# Shaping a Minibinder Against Liberibacter Phosphoserine Phosphatase

A phenylalanine on a strand of Liberibacter phosphoserine phosphatase marks the site studied here, its aromatic ring accompanied by aliphatic side chains and polar loop residues. The structures and binding outcomes described below are all computed, and none has been measured.

Target sequence: MALIATLITHRSNSILNNSLVKQIMQTVNSSMFYWLADSISCEIILPPHGTIDHYKQKILSIIADKPIDLVIHQHENRRKILLIADMDSTMIEQECIDELADTIGIKEQVSRLTSRAMNGEMPFQDSLRERVSLLKGISTKIIYSLIEKRITYTPGGYELVNTMKKNGAFTLLVSGGFTIFAHVIAQHLGFNHYYANNLIEKNEILTGEVLEPILDRESKSKILLETTKNLQINPEDAIAVGDGTNDLDMIKLAGYGVAFHAKPTLAEQAKIRIDHSDLESLLYIQGYKQHEIVKYT

Starting binder sequence: MSEEEVERFIRRVRRFFRRRGIHVAKMQLRNGDTLRLWFVDEESVKLLLKVTIDLKTGEFIDLSPEDRKILEKI

The binder has 74 residues, so every higher number below belongs to the target. Initially, the binder's His23, Val40 and Val45 meet that phenylalanine, Phe170, while Ala25, Met27 and Trp38 rest against Ile81. Each trial mutates the best design so far, called the incumbent.

## 1. Position 42

With phenylalanine in place of Glu42, the design ranks far higher and becomes the incumbent. This loop residue keeps touching the target's Asn192 but gives up its hydrogen bonds to Asn192 and His193. The binder shifts, bringing Ala25 against Phe170 and Met27 against Phe170 and Leu231, while Arg14 and His23 lose some contacts. The gain may owe more to this new hydrophobic packing than to the ring itself.

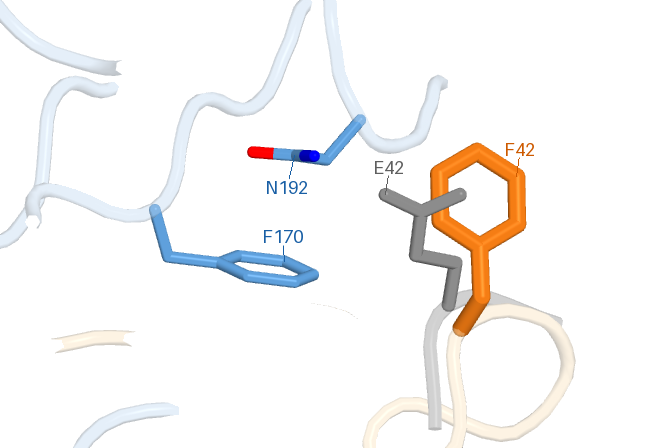
Phenylalanine in place of Glu42 near Phe170 and Asn192, with the old side chain gray, the new one orange and target residues blue. The close-ups each come from a single predicted structure, whose polar contacts are dashed; the description keeps to bonds found in a majority of the models.

## 2. Position 45

Asparagine in place of Val45 is predicted to bind far worse and is discarded. On the third strand, it retains valine's contacts with the target's Phe170 and His193 and adds a hydrogen bond to Tyr195, but Ala25 leaves Phe170 and Phe42 leaves Asn192. The new bond probably cannot repay the lost packing and the cost of stripping water from an amide.

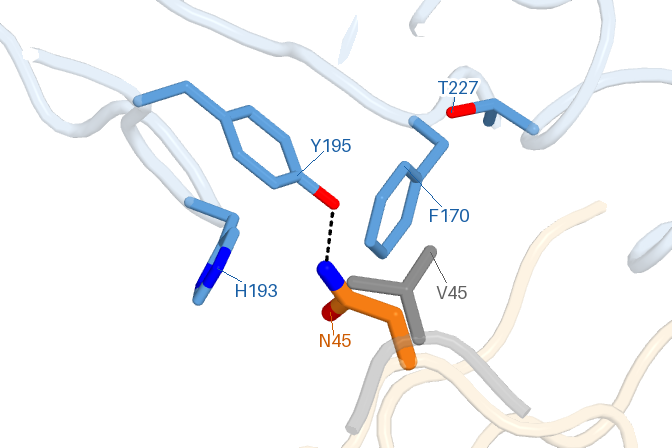
Asparagine in place of Val45, with the target's Phe170, His193, Tyr195 and Thr227.

## 3. Positions 27, 42 and 45

Leucine in place of Met27, valine in place of Phe42 and leucine in place of Val45 together rank lower, so the incumbent stays. Leu27 keeps the target's Phe170 and reaches Gly168, but loses Ile81 and Leu231. Val42 trades contact with Asn192 for a backbone hydrogen bond to His193, and Leu45 adds Tyr195. Elsewhere, Val40 parts from Phe170 and Gln28 stops packing against Gly168. Thinner hydrophobic coverage is a plausible cause, though no mutation can be singled out.

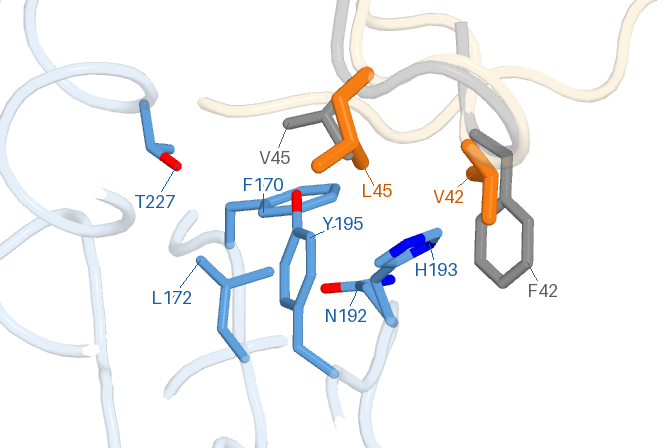
Leucine in place of Val45 and valine in place of Phe42, with the target's Phe170, Asn192, His193 and Tyr195.

## 4. Positions 42, 46 and 51

Glutamate in place of Phe42, aspartate in place of Lys46 and leucine in place of Val51 make the design more likely to bind, by the model, and all are carried forward. Glu42 recovers its hydrogen bonds to the target's Asn192 and His193, and Met27 gains Ile233. Positions 46 and 51, on the third strand, have no lasting target contact before or after. Yet they are now the only differences from the start, which suggests that one or both help indirectly, perhaps by settling the strand.

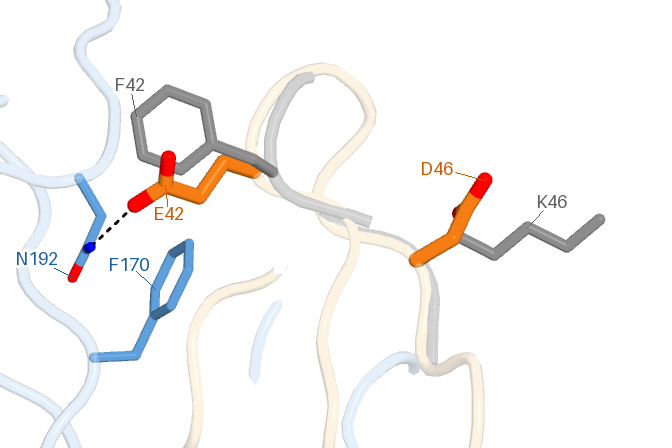
Glutamate in place of Phe42 and aspartate in place of Lys46, with the target's Phe170 and Asn192.

## 5. Position 43

Leucine in place of Glu43 leaves the ranking about the same and is not kept. Both side chains only graze the target's His193 from a loop, so a hydrophobic group probably finds little to bury.

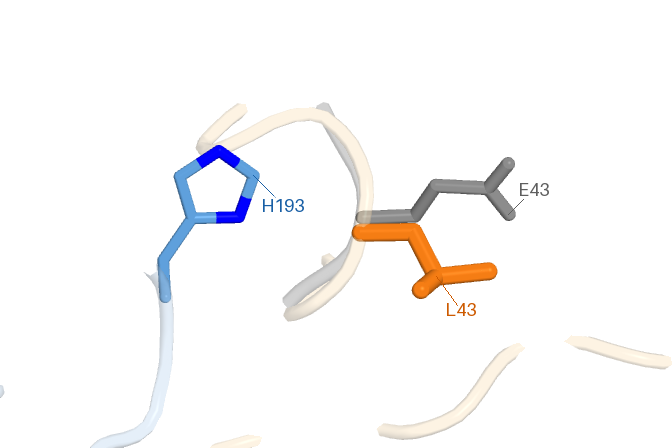
Leucine in place of Glu43, beside the target's His193.

## 6. Positions 27, 43 and 47

Glutamate in place of Met27, tyrosine in place of Glu43 and phenylalanine in place of Leu47 rank far lower and are dropped. In the incumbent, Met27 lies against the target's Ile81, Phe170, Leu231 and Ile233, and Leu47 against Leu231 and Gln232. The variant cannot be placed reliably, so its contacts are unknown. A charge in methionine's nonpolar surroundings is a likely liability, although the new rings may contribute.

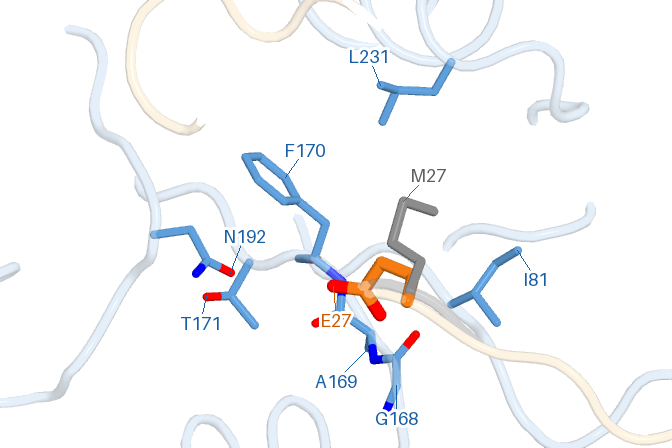
Glutamate in place of Met27, laid onto the incumbent's pose near the target's Ile81, Phe170 and Leu231.

## 7. Position 43

Predicted binding is essentially unchanged with asparagine in place of Glu43, and the incumbent remains. The amide merely brushes the target's His193, as glutamate and leucine do, suggesting that neither charge nor polarity matters much here.

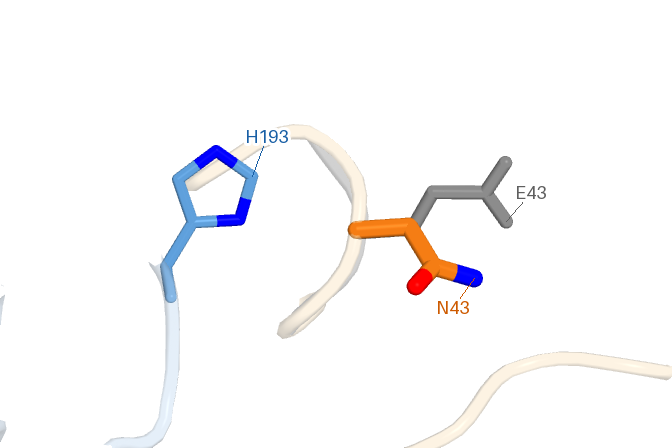
Asparagine in place of Glu43, beside the target's His193.

## 8. Positions 25, 27 and 38

Glutamine in place of Ala25, threonine in place of Met27 and lysine in place of Trp38 leave the design far less likely to bind, by the model, and it is set aside. The original strand residues together cover the target's Ile81, Phe170, Leu231 and Ile233, whereas the variant has no dependable pose. Making this whole surface more polar presumably spoils the hydrophobic match, but individual effects cannot be separated.

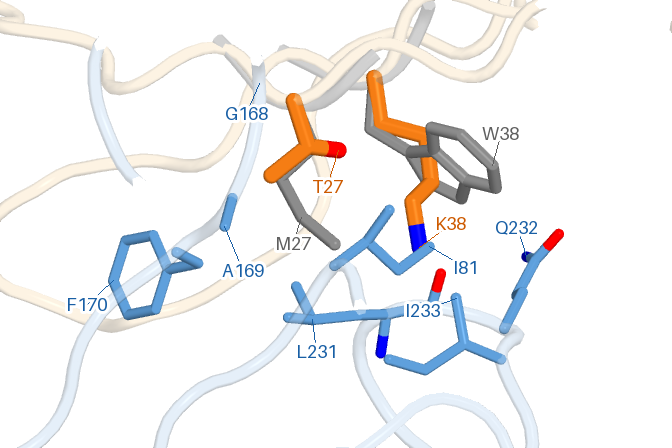
Threonine in place of Met27 and lysine in place of Trp38, laid onto the incumbent's pose near the target's Ile81, Phe170, Leu231 and Ile233.

## 9. Position 38

Arginine in place of Trp38 ranks about level with the incumbent and is not adopted. From the second strand, tryptophan touches the target's Ile81 and Ile233 and hydrogen-bonds to the Leu231 backbone. Arginine loses Ile81, preserves the rest and adds a bond to the Gln232 backbone. Meanwhile, Lys50 moves its bond from that backbone to the Gln232 side chain, and Met27 loses Ile233. A long side chain bearing hydrogen-bond donors apparently covers much of tryptophan's role.

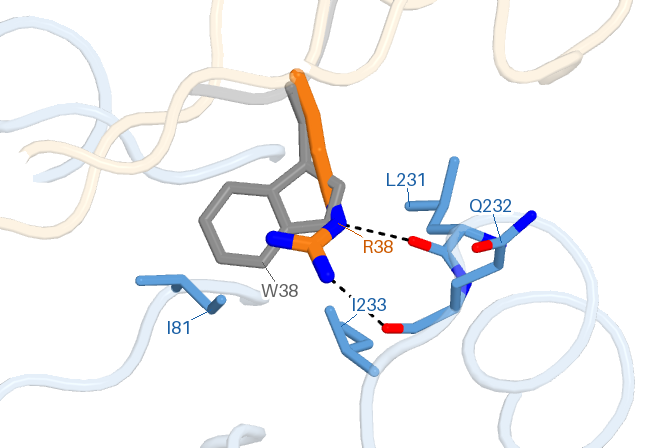
Arginine in place of Trp38, with the target's Ile81, Leu231, Gln232 and Ile233.

## 10. Positions 27, 28 and 40

The combination of phenylalanine in place of Met27, glutamate in place of Gln28 and phenylalanine in place of Val40 is predicted to bind far worse and is rejected. In the incumbent, Met27 and Val40 both meet the target's Phe170 and Leu231, while Gln28 shares a backbone hydrogen bond with Gly168. No trustworthy arrangement emerges for the variant. The added rings may crowd the same patch, though an effect of the charge cannot be excluded.

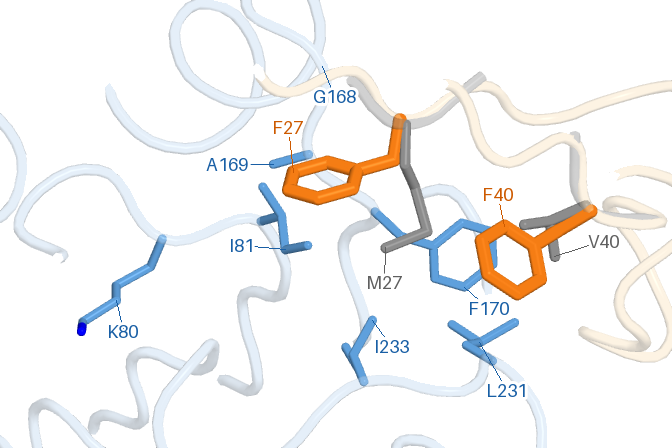
Phenylalanine in place of both Met27 and Val40, laid onto the incumbent's pose near the target's Ile81, Phe170 and Leu231.

## 11. Position 27

Tyrosine in place of Met27 ranks far lower, and methionine stays. Its packing against the target's Ile81, Phe170, Leu231 and Ile233 gives way to an uncertain pose. This trial isolates position 27 on the first strand, where a flexible, nonpolar chain probably fits a space that a rigid ring with a hydroxyl cannot.

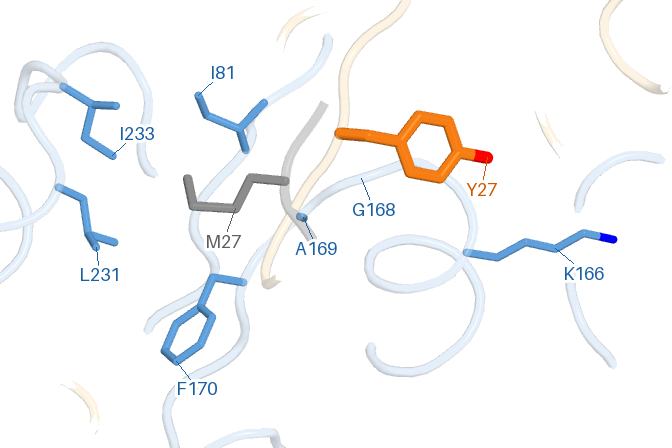
Tyrosine in place of Met27, laid onto the incumbent's pose near the target's Ile81, Phe170, Leu231 and Ile233.

## 12. Positions 26, 28 and 43

With alanine in place of Lys26, lysine in place of Gln28 and asparagine in place of Glu43, the design is predicted to bind better and becomes the incumbent. Ala26 skims the target's Gly168, where lysine also grazes Ala169. Lys28 preserves the backbone bond to Gly168, and Asn43 stays marginal at His193. Lys50 gains packing against Gln232, while Met27 loses Ile233. These small changes do not clearly explain the gain. Asn43 alone is neutral in trial 7, which points toward the first-strand mutations or the combination.

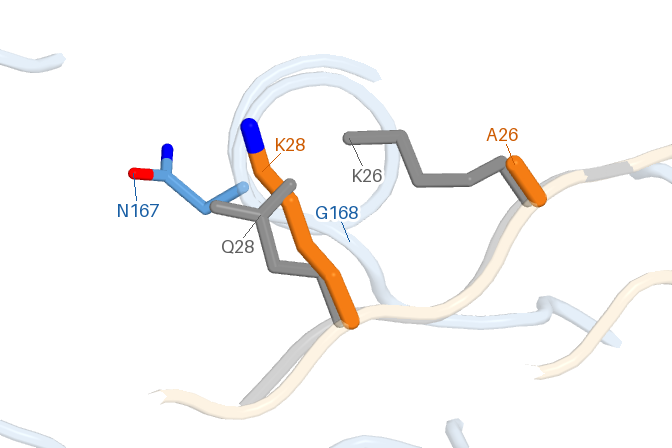
Lysine in place of Gln28 and alanine in place of Lys26, with the target's Asn167 and Gly168.

## 13. Position 61

Leucine in place of Ile61 makes binding far less likely, by the model, and is discarded. This loop isoleucine has no persistent target contact, yet the variant lacks a reliable pose. The contacts offer no explanation, though altered branching might disturb the binder's own fold.

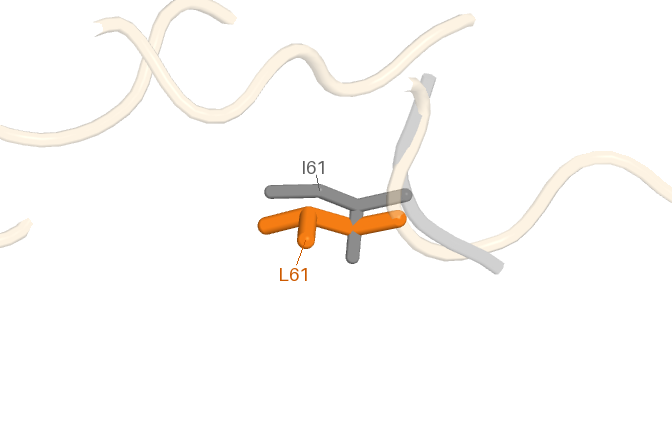
Leucine in place of Ile61, with no target residue near enough to draw.

## 14. Position 31

The ranking hardly moves with arginine in place of Asn31, so the incumbent stands. Asparagine has no steady partner on the target, whereas arginine reaches from the first strand to hydrogen-bond with Asn77. Val45, however, loses its backbone bond to Asn230, and the changes may offset each other.

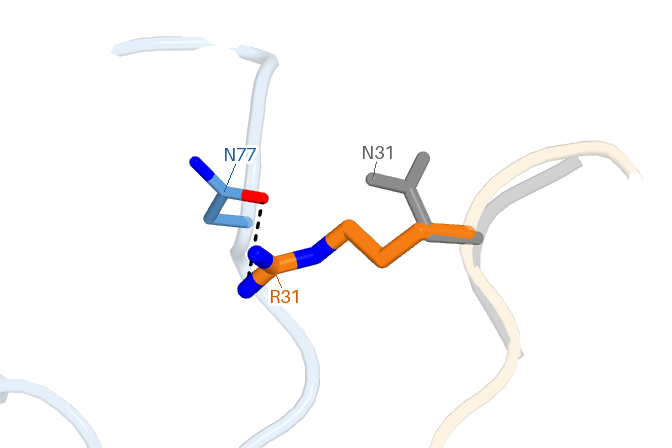
Arginine in place of Asn31, with the target's Asn77.

## 15. Position 10

Valine in place of Ile10 is predicted to bind about equally well and is not retained. Neither residue keeps contact with the target, and the first helix seems to tolerate the smaller side chain.

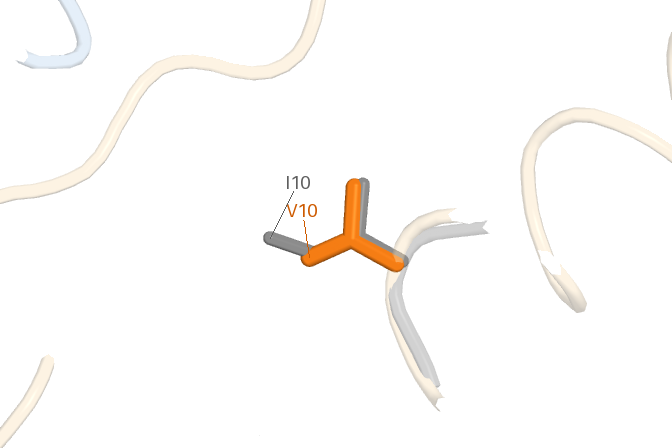
Valine in place of Ile10, with no target residue near enough to draw.

## The resulting design and the target's preferences

The best design comes from trial 12. It carries Ala26, Lys28, Asn43, Asp46 and Leu51, ranks far higher than the start and has a confidently predicted interface.

Final binder sequence: MSEEEVERFIRRVRRFFRRRGIHVAAMKLRNGDTLRLWFVDENSVDLLLKLTIDLKTGEFIDLSPEDRKILEKI

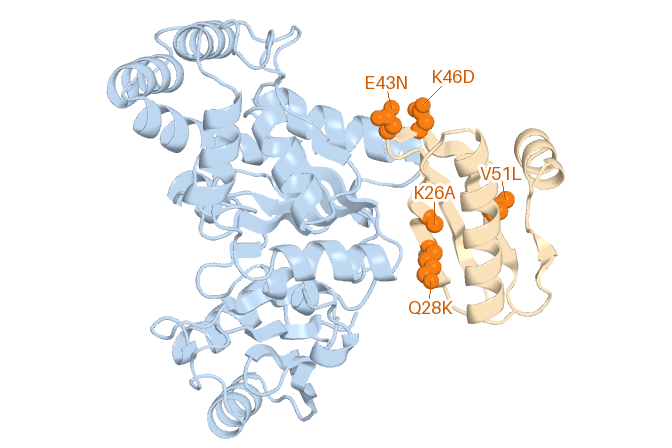
The final complex, with the target pale blue, the binder pale orange and side chains that differ from the start as orange spheres.

The predictions favor a hydrophobic strand surface, formed by the binder's Ala25, Met27, Leu29, Trp38, Val40, Val45 and Leu47, over the target's Ile81, Phe170, Leu231 and Ile233. Flexible methionine is preferred at 27, where every design with a replacement ranks lower, although only tyrosine is tested alone. Position 45 favors compact, nonpolar valine, and 38 accepts tryptophan or arginine, both able to pack and donate a hydrogen bond. Support for small side chains at 25 and 40, and for leucine at 47, is weaker because they change only in combinations.

Around this patch, the favored design hydrogen-bonds through the backbone of 28 to Gly168, through Glu42 to Asn192 and His193, through the backbone of 45 to Asn230, and through Lys50 to Gln232. Position 42 also accommodates phenylalanine, and 43 is permissive. The predictions favor keeping Ile61 and the Asp46 and Leu51 pair despite their lack of steady target contacts, and avoiding polar or bulky aromatic replacements facing Phe170, even when one offers a new hydrogen bond.